# Reading a Tryptophan-and-Acid Surface: A Nanobody Case Study

The target is a glycosyltransferase family 1 protein from Cyanophyceae, possibly one domain of it. The binder is a nanobody, numbered here sequentially from its first residue.

Target sequence: MPYFLQPFPGDKERSIDLHSRISVSGSGWYRVMRQDAFDKLSSLEQHFKIACRGFVPKKQYLQELFSSKLCFSPFGYGEVCWRDFEAMMTGSLLLKPDMSHLDCYPNVFQPYQTYIPLSWDLSDLDEKVDYYLRHPDERETITRQAFQSMANYFQEQSFPQDSQPFLHRLKLV

Starting nanobody sequence: DVQLVESGGGLVQPGGSLRLSCAASESISSDVYMAWYRQGPGEQRELVAVISSAGNTAYADSVKGRFTISRDNAKNMVYLLMSNLRPEDTAVYYCNRNGRAPWGQGTQVTVSS

Here is the predicted structure of the unmutated complex.
Amino acid sequence: MPYFLQPFPGDKERSIDLHSRISVSGSGWYRVMRQDAFDKLSSLEQHFKIACRGFVPKKQYLQELFSSKLCFSPFGYGEVCWRDFEAMMTGSLLLKPDMSHLDCYPNVFQPYQTYIPLSWDLSDLDEKVDYYLRHPDERETITRQAFQSMANYFQEQSFPQDSQPFLHRLKLV
Amino acid sequence: DVQLVESGGGLVQPGGSLRLSCAASESISSDVYMAWYRQGPGEQRELVAVISSAGNTAYADSVKGRFTISRDNAKNMVYLLMSNLRPEDTAVYYCNRNGRAPWGQGTQVTVSS
């Protein structure tokens, strides 16, 4: 059954505080942005249970996201990443550098409603991680809205499981 | 508008060194990314080096090991130390904020025997 047709997964029994398995390979702006992100994640490991190091198979990656309270998604080669949609569909709270400069389509990125915007230098990551770990009701309100936004989009598009390029890009089918 | 003024270019022999400077008219401490680009005759502008406010850097493959980008936020300066210069490095060099317009006049580097 497709991921987006499942009931909202909820926030219960999530043993991982923060999920952010990112690569720092590549060049140019991508390399620098990912290195800044990885350095910040390394500093946070002393205080939180973080899934951030190494590669895991896709099935384990998704199982980890279902077990994660928060997901940090730095920019990649574009502002929108596969991780963003995986967080929304698994019920992990998405923390991501501020997207307000973009006119996204579909626009599922609404600050403090579907994701938590971060400053681009990530100076507020520690504070926002700590805050949303300590406020589970507020966290679940946002993750539920994010999940509903994704489900509404797919329903409105009359979404066939195996044929839309968008789903193949997201690898949800 | 923040103005960026590049300087330090010139004519240099192969194997030589130059230090480019970029003076900003306003504080750069809030600029997360500062970069050097270059544009050779008839070519598109290409990224040469980038530095984040955290101090992490990346370089084009063609300049790795020869060029070093640095920034001094207190002086509102960005630098490019260029060593072991090659004729292929001949270009106008531009300092830039986040890879976006506006662009300055740049500084010409010519590597020729």

The site poses a mixed chemical problem. On the target, W29, V32 and M33 offer a greasy, partly aromatic surface, and W120 adds a second tryptophan nearby. Around them sit acids: D36 and D39 on the helices, E79 and D121 in loops. A binder has to cover the grease without leaving the polar groups unsatisfied or crowding negative charge against negative charge.

The starting nanobody meets this surface mainly with CDR1 and CDR2. Its Y33 lies against the target's W29, V32 and M33, while its S52 and N56 hydrogen-bond to the acids. No laboratory data enter this account: the structures, like the effects on binding, are computational predictions.

Each variant below is built on the current lead, the best design so far, and replaces it only if predicted to bind better.

## The greasy helix face and its acidic edge

Problem: What happens when two small contacts are swapped for large aromatics, T57Y + G99F? In the starting design, T57 in CDR2 grazes the target's V32, and G99 in CDR3 grazes its W29.

Solution: The variant is a poorer predicted binder, so the starting design remains the current lead. The model cannot place either aromatic reliably, so there are no new contacts to read. One possible reason is size: both new side chains are much bulkier than the ones they replace.

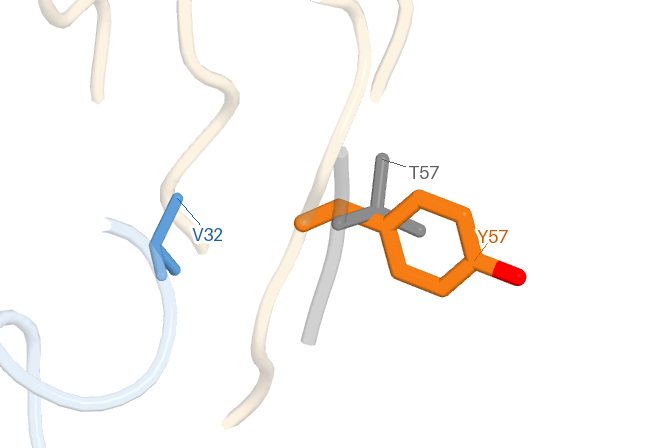
T57Y beside the target's V32, with the old side chain in gray, the new one in orange and the target in blue. Dashes in these pictures mark polar contacts in a single prediction; the discussion ignores those that don't recur across predictions.

Problem: How much depends on the shape of Y33 and the amide of N56? The variant Y33P + N56D tests both. Y33 in CDR1 packs against the target's W29, V32 and M33; N56 in CDR2 rests on Q35 and hydrogen-bonds to D36 and D39.

Solution: Predicted affinity falls sharply, and the lead is unchanged. Neither new residue has a trustworthy position. Charge is a likely contributor, since N56D sets a negative side chain before two target aspartates, but Y33P also removes an aromatic ring, and the two effects cannot be separated.

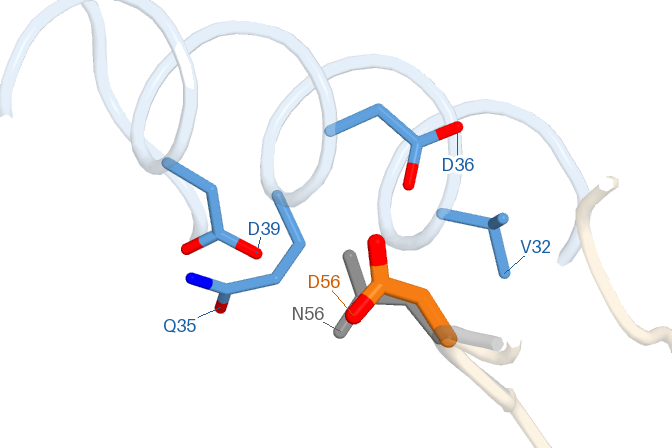
N56D laid onto the earlier design's pose, near the target's V32, Q35, D36 and D39.

Problem: Can the same surface be held with gentler changes, V32L + Y33F + S52G? The binder's V32 packs on the target's W120 and D121, Y33 covers W29, V32 and M33, and S52 hydrogen-bonds to D36.

Solution: The modelled interaction gets much weaker, and the lead stays. Again the new side chains have no dependable placement. Two of the three substitutions remove a polar group, including the one that S52 offers to D36, which may be part of the cost. The share owed to each is unknown.

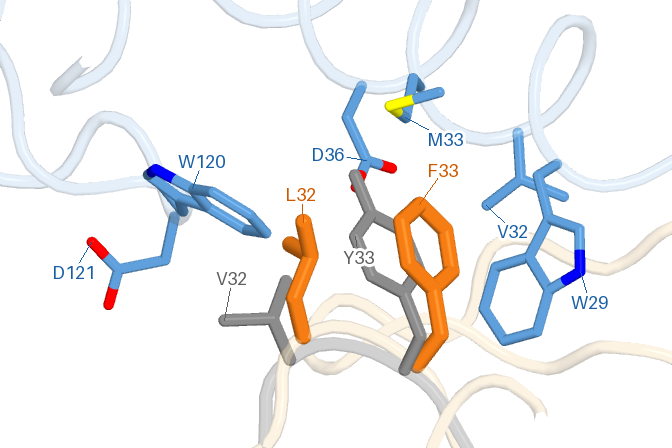
V32L and Y33F laid onto the earlier design's pose, near the target's W29, V32, M33, D36, W120 and D121.

## The outer edge of CDR2 and the tip of CDR3

Problem: What do a small polar group in CDR2 and an acid in CDR3 do together, as A54S + G99E? A54 only brushes the target's D36, and G99 only brushes W29.

Solution: This variant is predicted to bind worse and is set aside. S54 does gain a hydrogen bond to D36, but E99 finds no lasting partner. A plausible reason is that a glutamate sits poorly on a surface already rich in acids, whatever S54 adds.

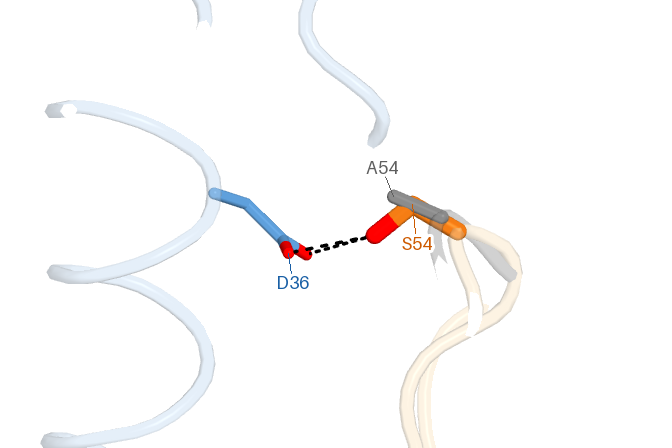
A54S beside the target's D36.

Problem: What if the CDR2 edge becomes polar and the CDR3 tip becomes basic, with A58N + G99K? A58 packs on the target's G28, while G99 still just brushes W29.

Solution: Predicted affinity increases, and this variant becomes the current lead. N58 now packs on the target's S27, G28 and R31 and hydrogen-bonds to the backbone of G28. K99 shows no stable contact in this model. The polar reach of N58 probably helps, though the pair was changed together and K99 may contribute through its charge.

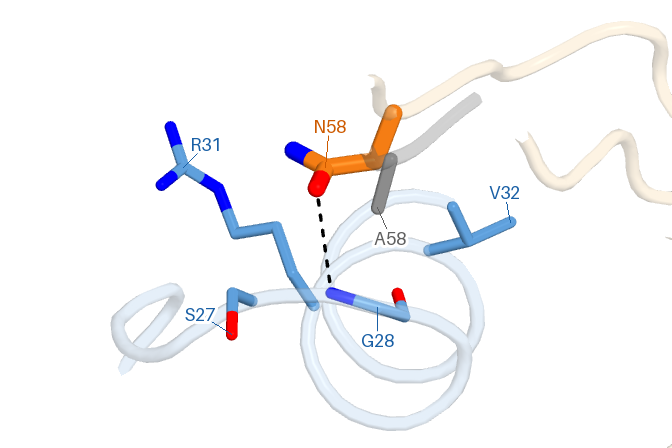
A58N near the target's S27, G28, R31 and V32.

Problem: Do residues away from the contact surface matter? The variant D31S + R100N + A101G changes one CDR1 position and two in CDR3, none of which holds a steady contact with the target.

Solution: It is a better predicted binder and becomes the current lead. Yet the three new residues do not hold the target either, so the contacts do not explain the gain. It belongs to the trio as a whole.

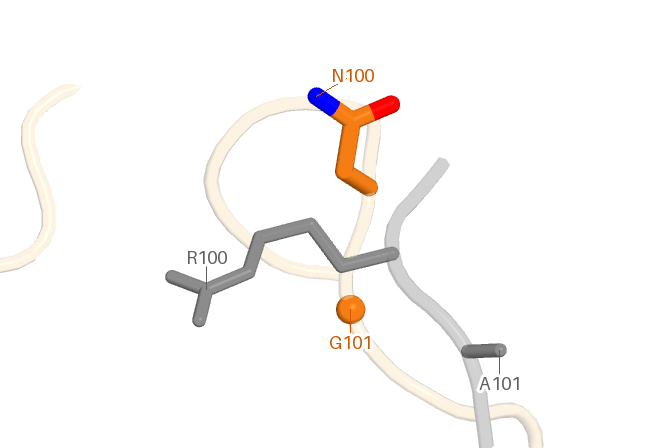
R100N and A101G, with the old binder laid onto the new pose and no target residue close enough to be drawn.

## CDR1 and CDR2 above the acids

Problem: How does the site respond to V32E + S52G + N56V? In the current lead, the binder's V32 packs on the target's W120 and D121, S52 hydrogen-bonds to D36, and N56 packs on Q35 and hydrogen-bonds to D36 and D39.

Solution: Predicted affinity drops by a large margin, so the lead is kept. E32 has no steady contact, G52 merely grazes the target's V32 and D36, and V56 packs on V32 and Q35. Y33 picks up packing on W29 and D36 and a hydrogen bond to D36, but this does not rescue the variant. Losing polar partners for the aspartates is a likely part of the cost.

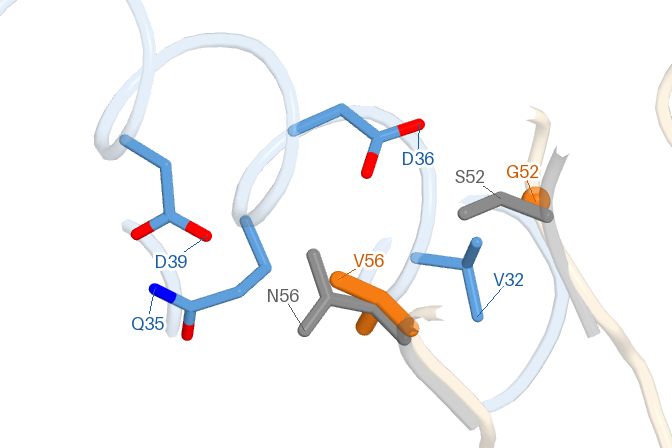
N56V and S52G near the target's V32, Q35, D36 and D39.

Problem: Is there use for a larger greasy side chain at the CDR2 tip? S53L tests this alone, at a position where the serine only grazes the target's D121.

Solution: The prediction barely moves, and the current lead is retained. L53 grazes D121 just as the serine did. Elsewhere, Y33 and A35 now pack on W29 and Y37 hydrogen-bonds to it, without a matching gain in predicted binding. Leucine's extra bulk seems simply to find nothing to cover here.

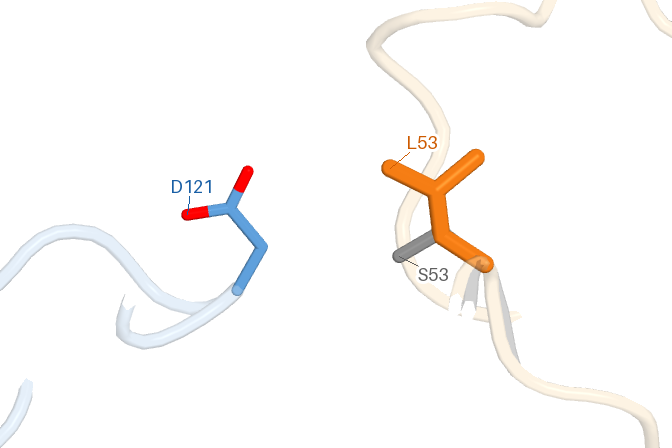
S53L beside the target's D121.

Problem: What is N56 worth by itself? N56L is a single substitution, replacing a side chain that packs on the target's Q35 and hydrogen-bonds to D36 and D39.

Solution: The variant is a poorer predicted binder, and the lead stands. L56 packs on Q35 and D36 but has lost both hydrogen bonds. Y33 gains packing on W29 and a hydrogen bond to D36, and A35 also reaches W29, yet these do not compensate. The likely reason is polarity: leucine cannot hydrogen-bond to the aspartates through its side chain.

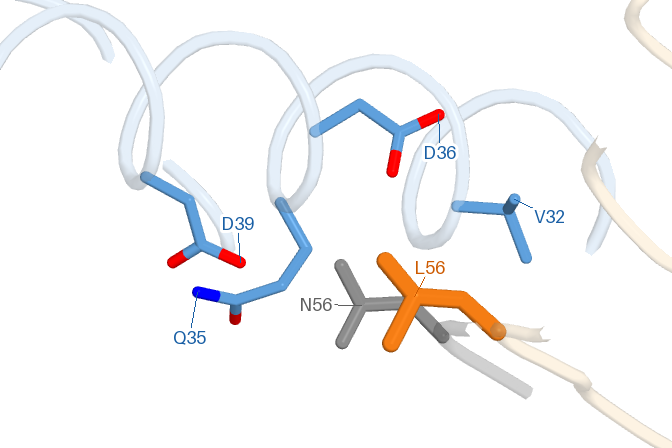
N56L near the target's V32, Q35, D36 and D39.

## Around the two tryptophans

Problem: Can an aromatic in CDR1 and an uncharged chain in CDR3 serve the tryptophans, as V32Y + K99M? The binder's V32 packs on the target's W120 and D121, and K99 in the current lead now packs on W29.

Solution: The modelled interaction weakens greatly, and the variant is dropped. Y32 packs on M33 and W120 but leaves D121, while M99 keeps its hold on W29. Y33 and A35 also gain packing on W29, and Y37 a hydrogen bond to it. Since the contact at 99 survives, the missing positive charge is one candidate reason; the bulkier residue 32 is another.

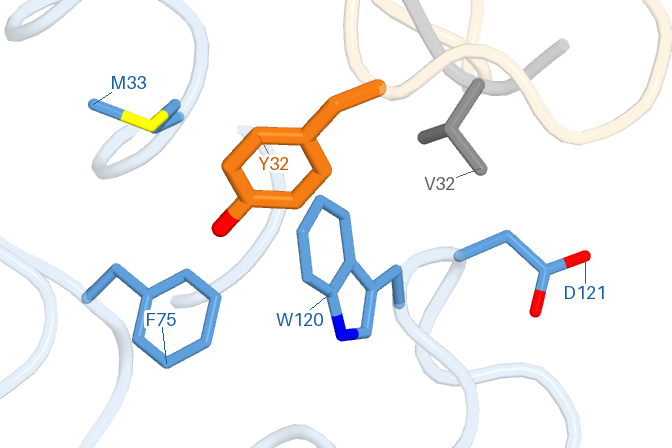
V32Y near the target's M33, F75, W120 and D121.

Problem: What follows from Y33L + S52A + N98D? Y33 packs on the target's V32 and M33, S52 hydrogen-bonds to D36, and N98 in CDR3 just grazes W120.

Solution: This is a far poorer predicted binder, and the lead does not change. None of the three new residues can be placed with confidence. The variant gives up an aromatic ring and a polar partner for D36 while adding a negative charge, and any of these could contribute.

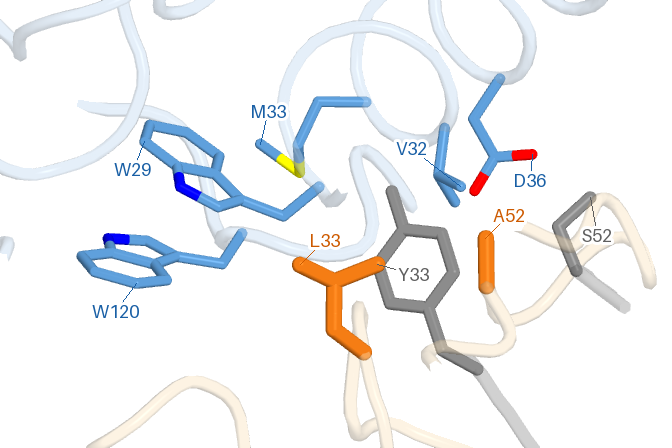
Y33L and S52A near the target's W29, V32, M33, D36 and W120.

Problem: Will a smaller ring and a greasy CDR2 edge do, as Y33H + N58V? Y33 covers the target's V32 and M33; N58 packs on S27, G28 and R31 and hydrogen-bonds to the backbone of G28.

Solution: Predicted affinity is much lower, and the lead holds. H33 packs on W29 and M33, and V58 on R31 and V32. A35 and Y37 gain contacts with W29, and S52 packs on V32. What disappears is the link to G28, which valine's nonpolar side chain cannot restore; the change at 33 may matter as well.

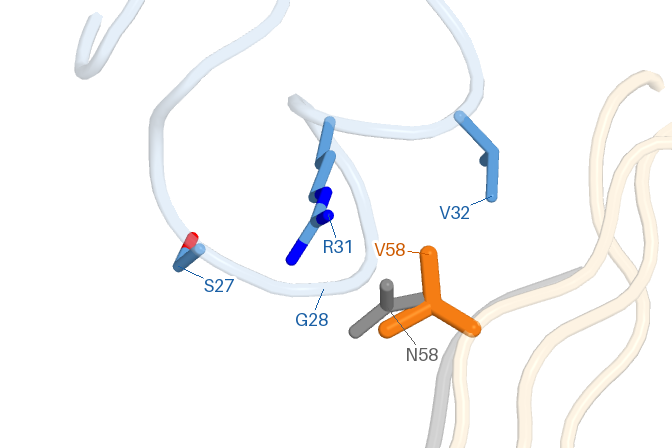
N58V near the target's S27, G28, R31 and V32.

Problem: Could leucines replace both polar groups in the centre, through Y33L + S52L? The old Y33 packs on the target's V32 and M33, and the old S52 hydrogen-bonds to D36.

Solution: The variant is predicted to bind far worse and is not carried forward. Neither leucine has a reliable position in the model. An unsatisfied D36 is a reasonable suspect, because leucine offers its acid no polar partner.

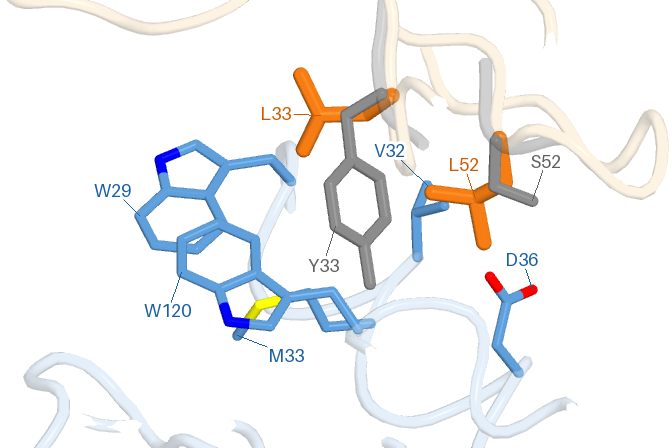
Y33L and S52L laid onto the earlier design's pose, near the target's W29, V32, M33, D36 and W120.

## From the G28 loop to the rim of CDR1

Problem: What do N58 and K99 contribute to the lead? N58A + K99E changes both. N58 packs on the target's S27, G28 and R31 and hydrogen-bonds to the G28 backbone, while K99 packs on W29.

Solution: Predicted binding falls steeply, leaving the lead in place. A58 only skims G28, R31 and V32. E99 packs on W29 and even hydrogen-bonds to it, and Y33 gains packing there too. Reversing the charge at 99 near an acidic surface is a likely penalty, alongside the lost grip of N58.

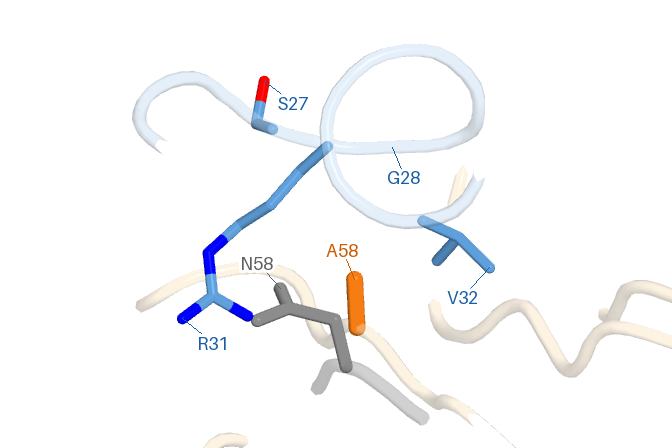
N58A near the target's S27, G28, R31 and V32.

Problem: Does a greasy residue at the rim of CDR1 matter if it does not touch the target? I28S tests that alone.

Solution: It does in the prediction: the variant is a better predicted binder and becomes the current lead. S28 makes no steady contact either. Y33 and A35 now pack on W29, and Y37 hydrogen-bonds to it, but S53L brought the same gains without benefit, so the contacts leave the improvement largely unexplained.

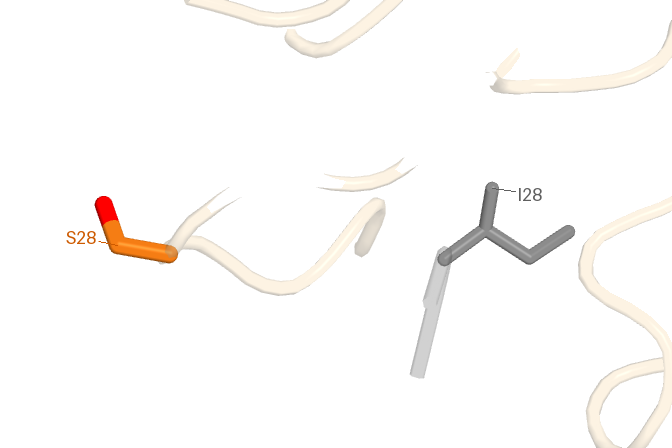
I28S, with the old binder laid onto the new pose and no target residue close enough to be drawn.

Problem: What does a tyrosine do at the CDR3 tip when CDR2 is also adjusted, as V50L + T57G + K99Y? V50 packs on the target's G28, W29 and V32, T57 grazes V32, and K99 packs on W29 and hydrogen-bonds to the backbone of Y77.

Solution: Predicted affinity declines markedly, and the lead is kept. L50 and G57 touch the same target residues as before. Y99 packs on W29, M33 and W120 and hydrogen-bonds to E79 and H101, but Y37 and L47 lose their packing on W29. The loss of lysine's positive charge may outweigh the new contacts, though three changes are mixed here.

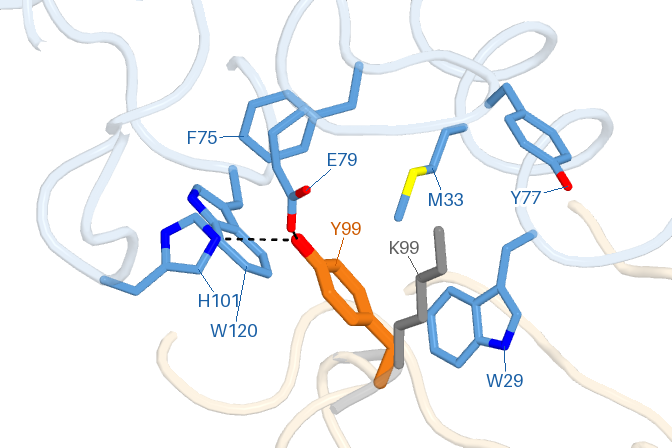
K99Y near the target's W29, M33, F75, Y77, E79, H101 and W120.

## The complete interface

The overall best is the lead that carries I28S, D31S, A58N, G99K, R100N and A101G. It is predicted to bind far better than the starting design, and its modelled interface is confident.

Final nanobody sequence: DVQLVESGGGLVQPGGSLRLSCAASESSSSSVYMAWYRQGPGEQRELVAVISSAGNTNYADSVKGRFTISRDNAKNMVYLLMSNLRPEDTAVYYCNRNKNGPWGQGTQVTVSS

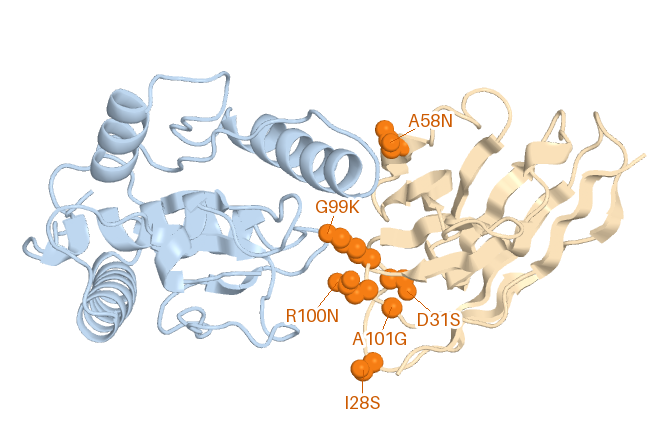
The whole final complex, with the target in pale blue, the binder in pale orange and the side chains that differ from the start as orange spheres.

## What this target wants from a binder

The predictions favor an aromatic core edged with polar groups. At binder position 33, tyrosine covers the target's W29, V32, M33 and W120; proline, phenylalanine, histidine and leucine all appear in much weaker variants, though always with other changes. At 32, compact valine is favored over leucine, glutamate or tyrosine, with the same caution.

Facing the acids, the predictions favor small or medium polar side chains that can hydrogen-bond: serine at 52 for D36, and asparagine at 56 for D36 and D39. Only N56L tests one of these alone, and it supports the asparagine. At 58, asparagine suits the G28 loop better than valine or alanine in the combinations tried.

At 99, lysine is the favored choice. Phenylalanine, glutamate, methionine and tyrosine all sit in poorer variants, some despite good contacts, which is consistent with a preference for positive charge near these acids.

What to avoid, on this evidence, is added negative charge at the interface and greasy replacements for residues that hydrogen-bond. Contact counting also deserves suspicion: several variants gain contacts with W29 and still fare worse, while substitutions at 28 and in the 31, 100 and 101 trio help without touching the target.